Researcher: The target is a DUF1579 domain-containing protein from Psychroserpens, and the feature of its site that catches my eye is a tryptophan on a strand, with charged residues close by. The binder is a nanobody, which reaches its target mainly through three loops, CDR1 to CDR3. Here are the sequences.

Target: MKQHLTLIITLLIGCIALSQSTDTKWADYEDNNVGYAVKYPEHWVIKGAKRGFMCGKKEDFINAEWIIWISKPNNKERIDFIFNHDGLYEGYDMVEDTININGVEALRTTVTHKEKPDEFIQYIVIKTKRFWYQIENSGKKDENFETFYQSFRLLK

Starting nanobody, our first reference: QVQLQESGGGLVQAGGSLRLSCAKSGRTPPGIAMGWFRQAPGKEREFVAAIRLYSGYTNYADSVKGRFTILRDKGMNTAYLQMNSLEPEDTAVYYCAAGLETSSDEGDYFFWGQGTQVTVSS

Binder residues are numbered straight along the chain, not by an antibody scheme. What surrounds that tryptophan, W69?

Modeller: In the starting model, binder L100 in CDR3 packs against target W69 and I67, and R52 in CDR2 reaches W69, F81 and E77, pairing its charge with E77. Binder D105 forms a salt bridge with target K50, while F110 and F111 cover a greasy patch including M54 and F61. All of this, structures and outcomes alike, is computed by a structure prediction model; no experiment has confirmed any of it.

Researcher: Start at the edge, with G26K in CDR1. G26 only grazes target N63.

Modeller: This substitution is expected to hurt, so the reference stays. The model no longer places the binder with confidence, leaving no reliable contacts for K26. The old contact was so slight that it doesn't explain the loss.

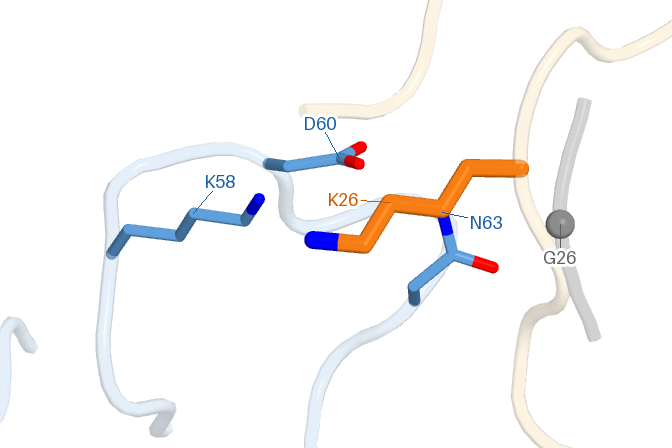
G26K in close-up, with the old side chain gray, the new one orange and target residues K58, D60 and N63 blue. Here and below, any dashes link polar atoms that lie close in one sampled model; only those that persist from model to model count as bonds in the text.

Researcher: The next step pairs two CDR3 substitutions, L100Y and F110N. L100 packs on target I67 and W69; F110 lies over K47, G48, A49 and M54, and its backbone hydrogen-bonds to K47.

Modeller: The modelled interface deteriorates, and the reference is unchanged. Neither new residue has a trustworthy position. Polar N110 probably suits the greasy part of that patch less well than phenylalanine, but the two changes can't be separated.

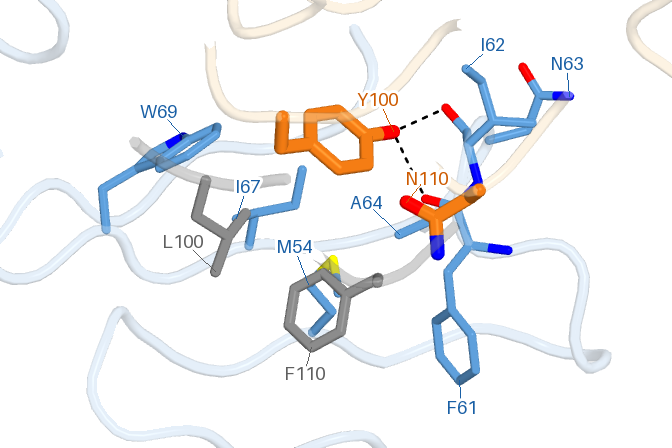
L100Y and F110N beside target residues M54, F61, I62, N63, A64, I67 and W69.

Researcher: Now Y54G in CDR2. Y54 packs on target L88.

Modeller: It is predicted to be helpful, and Y54G becomes the reference. G54 itself barely meets target D86 and L88, but binder P30 now packs on Y89 and M76 on L88, while F110 loses its backbone bond to K47. Removing the bulky ring may let those neighbours settle closer.

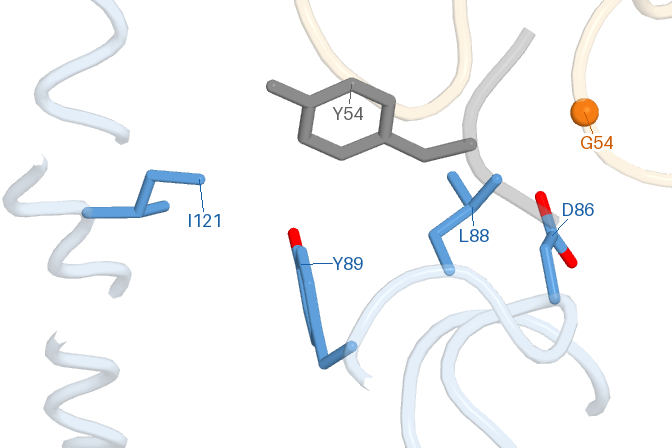
Y54G beside target residues D86, L88, Y89 and I121.

Researcher: Back to CDR1 with G26Q, joined by Y109M in CDR3. In the reference, G26 lightly touches target I62 and Y109 lightly touches A49.

Modeller: Together they are expected to reduce affinity strongly, so Y54G remains the reference. No dependable placement emerges for either side chain. Both original contacts were minor, so they offer no clear reason, and the blame can't be divided.

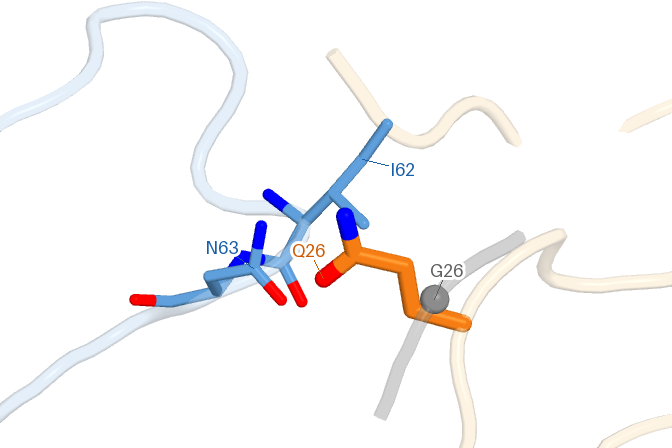
G26Q beside target residues I62 and N63.

Researcher: This step combines S55H in CDR2 with D105Y in CDR3. S55 packs on target D86, and D105 holds its salt bridge with K50.

Modeller: The pair is predicted to be severely damaging, and the reference stands. The binding pose becomes unreliable. Tyrosine can't replace the negative charge that D105 offers K50, which may contribute, though S55H could matter as well.

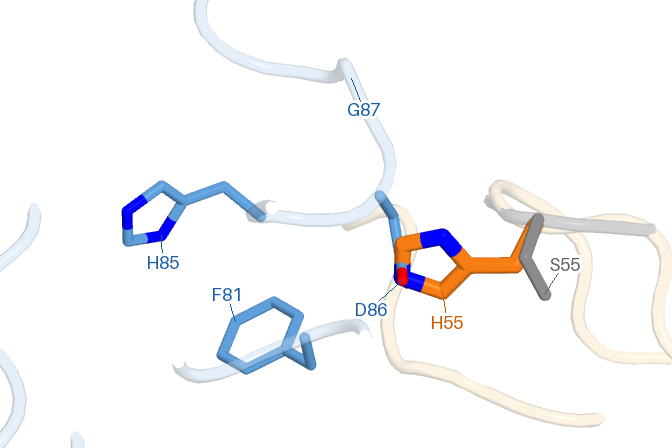
S55H beside target residues F81, H85, D86 and G87.

Researcher: Consider F111D, alone, in CDR3. F111 packs on target M54 and F61.

Modeller: It is predicted to be harmful; the reference keeps F111. The binder shifts, and D111 now packs on target N63 and hydrogen-bonds to the backbone of A64. R27 and E101 gain contacts, but S55 loses D86, M76 loses L88 and F110 loses G52. A charged side chain likely makes a poor substitute for an aromatic one against M54 and F61.

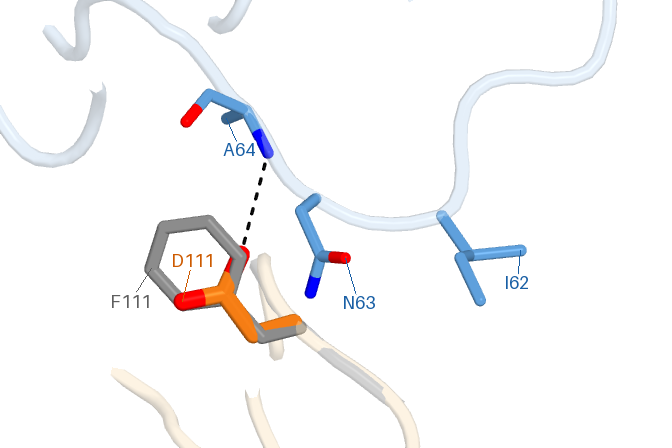
F111D beside target residues I62, N63 and A64.

Researcher: Next, P29D in CDR1 and S55L in CDR2 together. P29 packs on target I67; S55 packs on D86.

Modeller: A large loss is predicted, leaving the reference as it was. Neither replacement has a confident set of contacts. Putting a charge against greasy I67 is a plausible problem, but the result belongs to the pair.

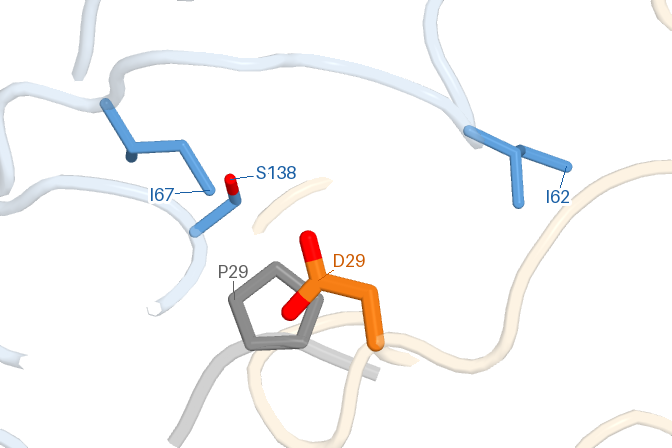
P29D beside target residues I62, I67 and S138.

Researcher: Then Y57N in CDR2 with G107A in CDR3. Y57 packs on target E77, and the backbone of G107 hydrogen-bonds with the backbone of K50.

Modeller: This combination is expected to hurt badly, so it isn't carried forward. The model can't settle the binder on the site. Asparagine is smaller than tyrosine and may cover E77 less well; the part played by G107A is unknown.

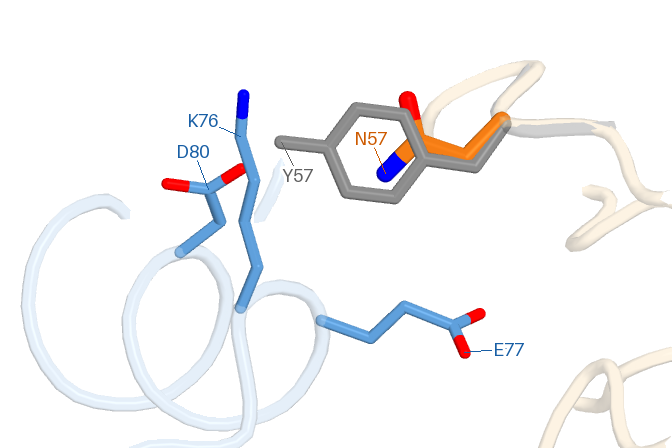
Y57N beside target residues K76, E77 and D80.

Researcher: The same two positions again, as Y57Q and G107L. The old contacts are those just described, with target E77 and K50.

Modeller: Again the modelled interface deteriorates sharply, and the reference holds. There is no reliable pose to read. Glutamine also lacks tyrosine's ring, which may weaken packing on E77, but leucine at 107 changed at the same time.

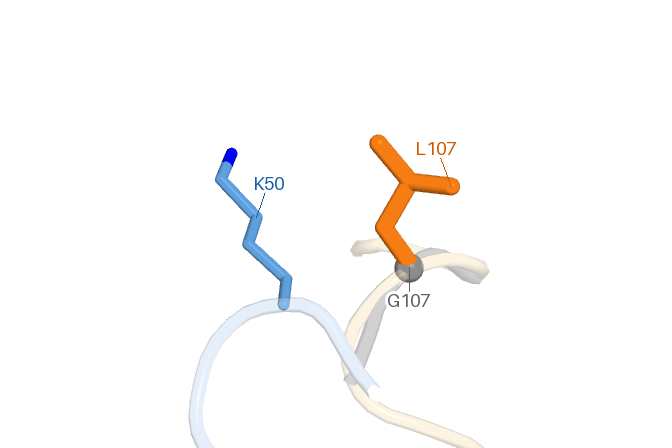
G107L beside target residue K50.

Researcher: Try S55K by itself. S55 packs on target D86, so a positive charge would sit near a negative one.

Modeller: Even so, S55K is expected to reduce affinity, and S55 stays in the reference. The predicted pose loses its certainty, so no pairing with D86 can be claimed. The contacts don't explain why.

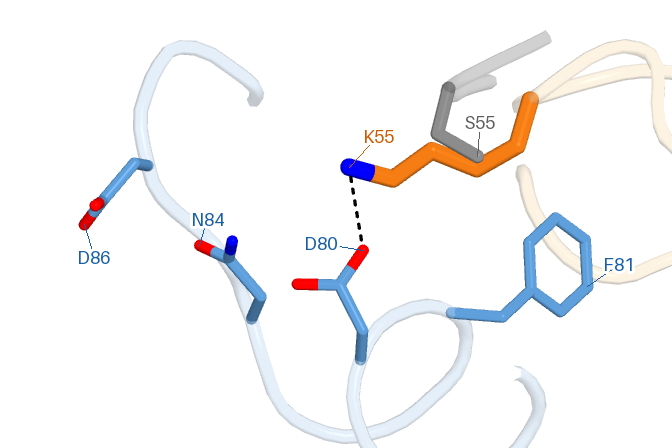
S55K beside target residues D80, F81, N84 and D86.

Researcher: What about S55K together with G54Q? G54 barely meets target D86 and L88, and S55 packs on D86.

Modeller: The pair is predicted to be tolerated, with no real gain or loss, so the reference doesn't change. K55 now forms a salt bridge with target D80 and hydrogen-bonds to the backbone of N84; Q54 only brushes L88. R52 gains a bond to the backbone of E77, but P30 loses Y89 and M76 loses L88. The new charge pairing may offset those losses.

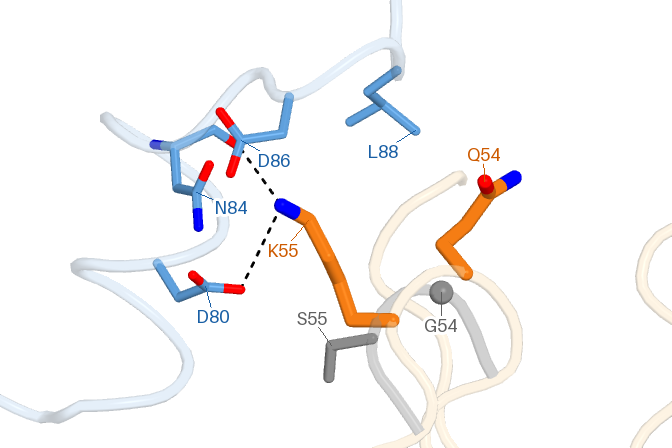
S55K and G54Q beside target residues D80, N84, D86 and L88.

Researcher: Staying in CDR2, take R52S with G54R. R52 has salt bridges with target E77 and D86, though it also lies near positively charged R78. G54 barely touches D86 and L88.

Modeller: Together they are predicted to be damaging, and neither is kept. The pose moves: S52 hardly reaches E77, while R54 packs on F81 and L88. F111 gains I62, but R27 loses G139 and S55 loses D86. Serine can't supply R52's positive charge, a likely cost that R54's packing doesn't repay.

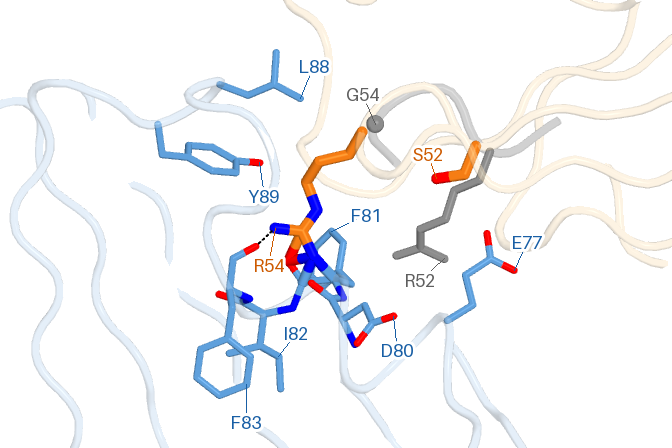
G54R and R52S beside target residues E77, D80, F81, I82, F83, L88 and Y89.

Researcher: The next step is T28V in CDR1 with L100P in CDR3. T28 has no steady target contact; L100 packs on W69.

Modeller: The pair is predicted to be advantageous, and the reference now carries Y54G, T28V and L100P. P100 still packs on W69 and adds a backbone hydrogen bond to target R78. V28 has no steady contact. R27 packs on N63 and F110 regains its backbone bond to K47, while R52 trades its salt bridge with E77 for packing on D86. Compact, nonpolar proline seems to suit W69, though T28V may also contribute.

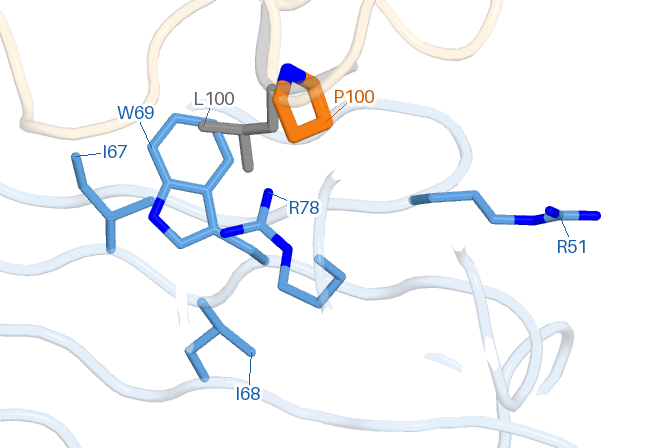
L100P beside target residues R51, I67, I68, W69 and R78.

Researcher: Now G107E alone. The backbone of G107 hydrogen-bonds with the backbone of target K50.

Modeller: G107E is predicted to be harmless, roughly matching the reference, which stays unchanged. E107 packs on K50 and forms a salt bridge with it, as opposite charges would allow, but the backbone bond is no longer seen. R52 regains its salt bridge with E77. These gains bring no clear overall benefit.

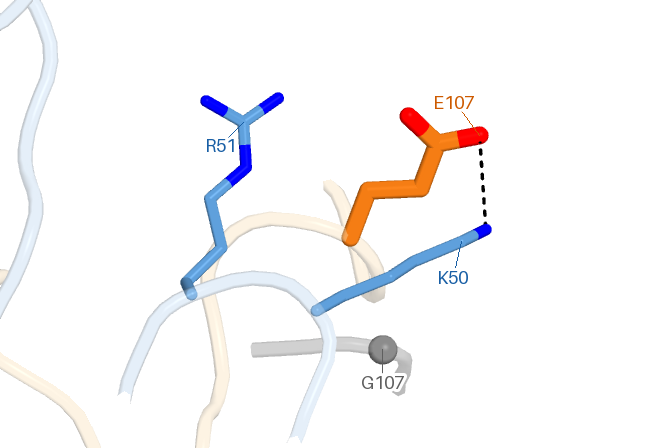
G107E beside target residues K50 and R51.

Researcher: Next come P100F and T102Y, both in CDR3. P100 packs on W69 and its backbone bonds to R78; T102 packs on target E77 and hydrogen-bonds to it through both backbone and side chain.

Modeller: They are expected to hurt severely, so P100 and T102 remain. Neither aromatic residue has a confident placement. Their extra bulk may not fit here, but the model doesn't show which one matters more.

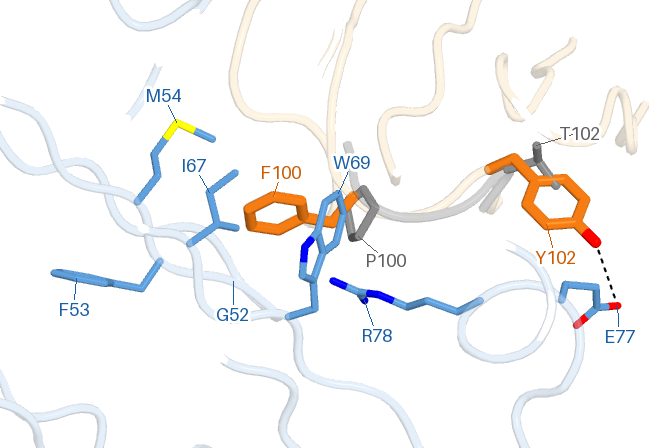
P100F and T102Y beside target residues G52, F53, M54, I67, W69, E77 and R78.

Researcher: Consider P30L in CDR1 with E101H in CDR3. P30 packs on target F81, Y89 and S138. E101 hydrogen-bonds to N75 but sits near like-charged E77.

Modeller: A steep loss is predicted; the reference stands. The binder shifts. L30 packs on L88 and I121, with a backbone bond to S138, and H101 contacts R78 and F81. D108 gains a salt bridge with R51, yet Q3 loses I62 and R27 loses N63. Those losses may outweigh the new contacts, but neither substitution can be singled out.

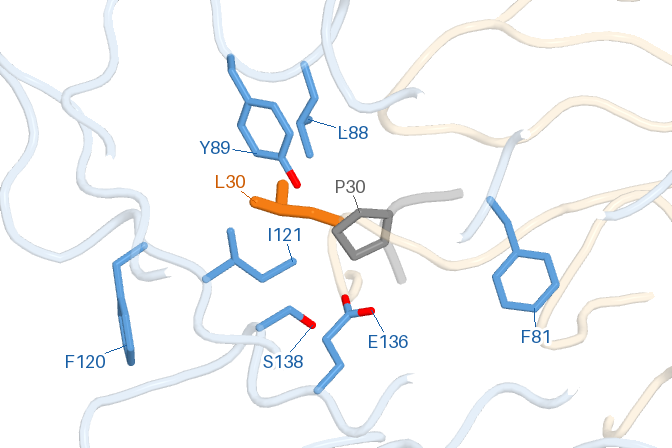
P30L beside target residues F81, L88, Y89, F120, I121, E136 and S138.

Researcher: And R27D in CDR1 with G107I in CDR3? R27 packs on target N63, S138 and G139 and hydrogen-bonds to N63; G107 keeps its backbone bond with K50.

Modeller: The modelled interface deteriorates greatly, and the reference is retained. The new contacts can't be read with confidence. Aspartate is much shorter than arginine and may not span the same residues, but G107I clouds the verdict.

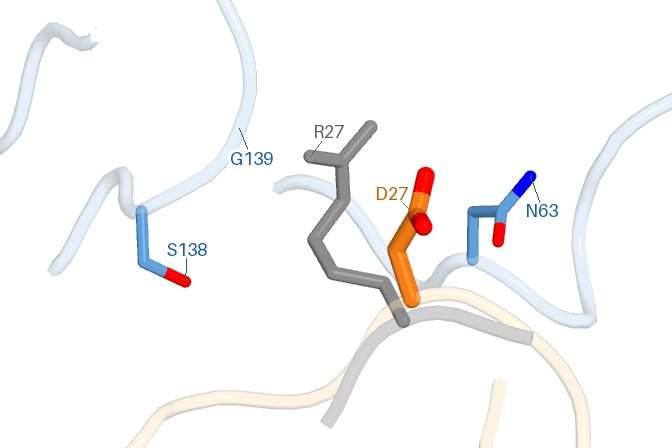
R27D beside target residues N63, S138 and G139.

Researcher: This step puts I32M in CDR1 together with G107E. I32 has no steady target contact; G107 has the backbone bond with K50.

Modeller: A large improvement is predicted, and both substitutions enter the reference. M32 lightly touches W69. E107 packs on K50, forms a salt bridge with it and this time keeps the backbone bond. R52 pairs with E77 again, S55 hydrogen-bonds to E77 and P30 reaches L88, though P30 loses Y89 and S138. G107E alone was neutral, so the gain seems to need M32; I32M alone is untested.

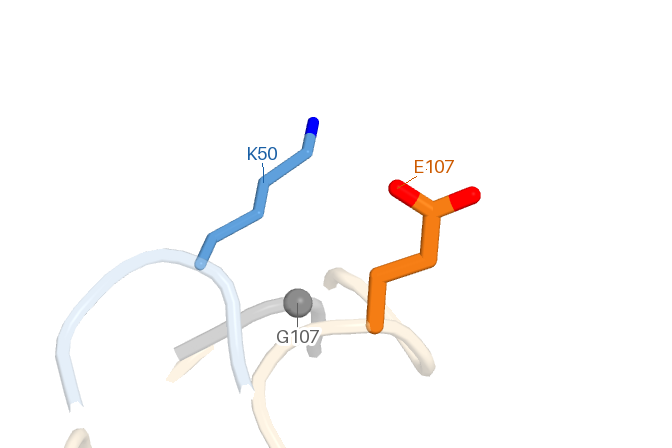
G107E beside target residue K50.

Researcher: So which design is best overall?

Modeller: This last reference, with Y54G, T28V, L100P, I32M and G107E. It is predicted to be far better than the start, with a confident modelled interface.

Best design: QVQLQESGGGLVQAGGSLRLSCAKSGRVPPGMAMGWFRQAPGKEREFVAAIRLGSGYTNYADSVKGRFTILRDKGMNTAYLQMNSLEPEDTAVYYCAAGPETSSDEEDYFFWGQGTQVTVSS

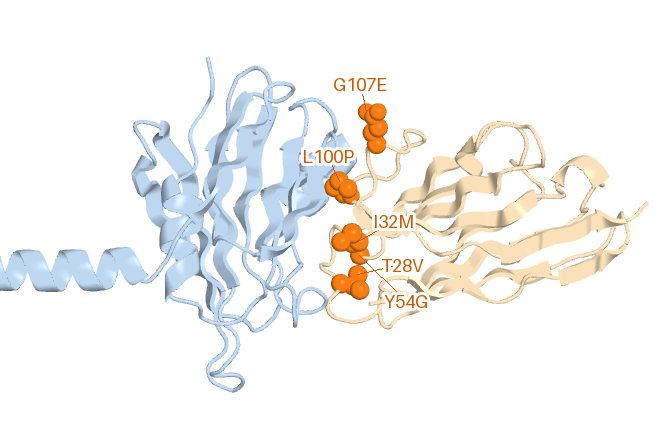
The whole complex, with the target pale blue, the binder pale orange and side chains that differ from the start shown as orange spheres.

Researcher: What does this target want from a binder?

Modeller: The predictions favor a compact, nonpolar residue at 100 against target W69; tyrosine and phenylalanine there fared badly, though always alongside another change. They favor keeping aromatic F110 and F111 over the patch from K47 to M54 and F61. F111D failed alone, whereas F110N was tested only in a pair.

Around target K50, acids fit: D105 and E107 both pair with its charge. Alanine, leucine and isoleucine at 107 appeared only in losing pairs, so their own effects are uncertain. Near E77, the model favors positive R52 and aromatic Y57, again with the evidence against replacements coming from pairs.

In CDR1, P29 and P30 pack on greasy residues and R27 reaches S138; their replacements also lost in combination. Glycine at 54 is favored over tyrosine. Be wary of lysine at 26, and of lysine at 55 unless its neighbour changes too: S55K was harmful alone but tolerated with G54Q. A plausible new contact is not enough if the rest of the interface loses its hold.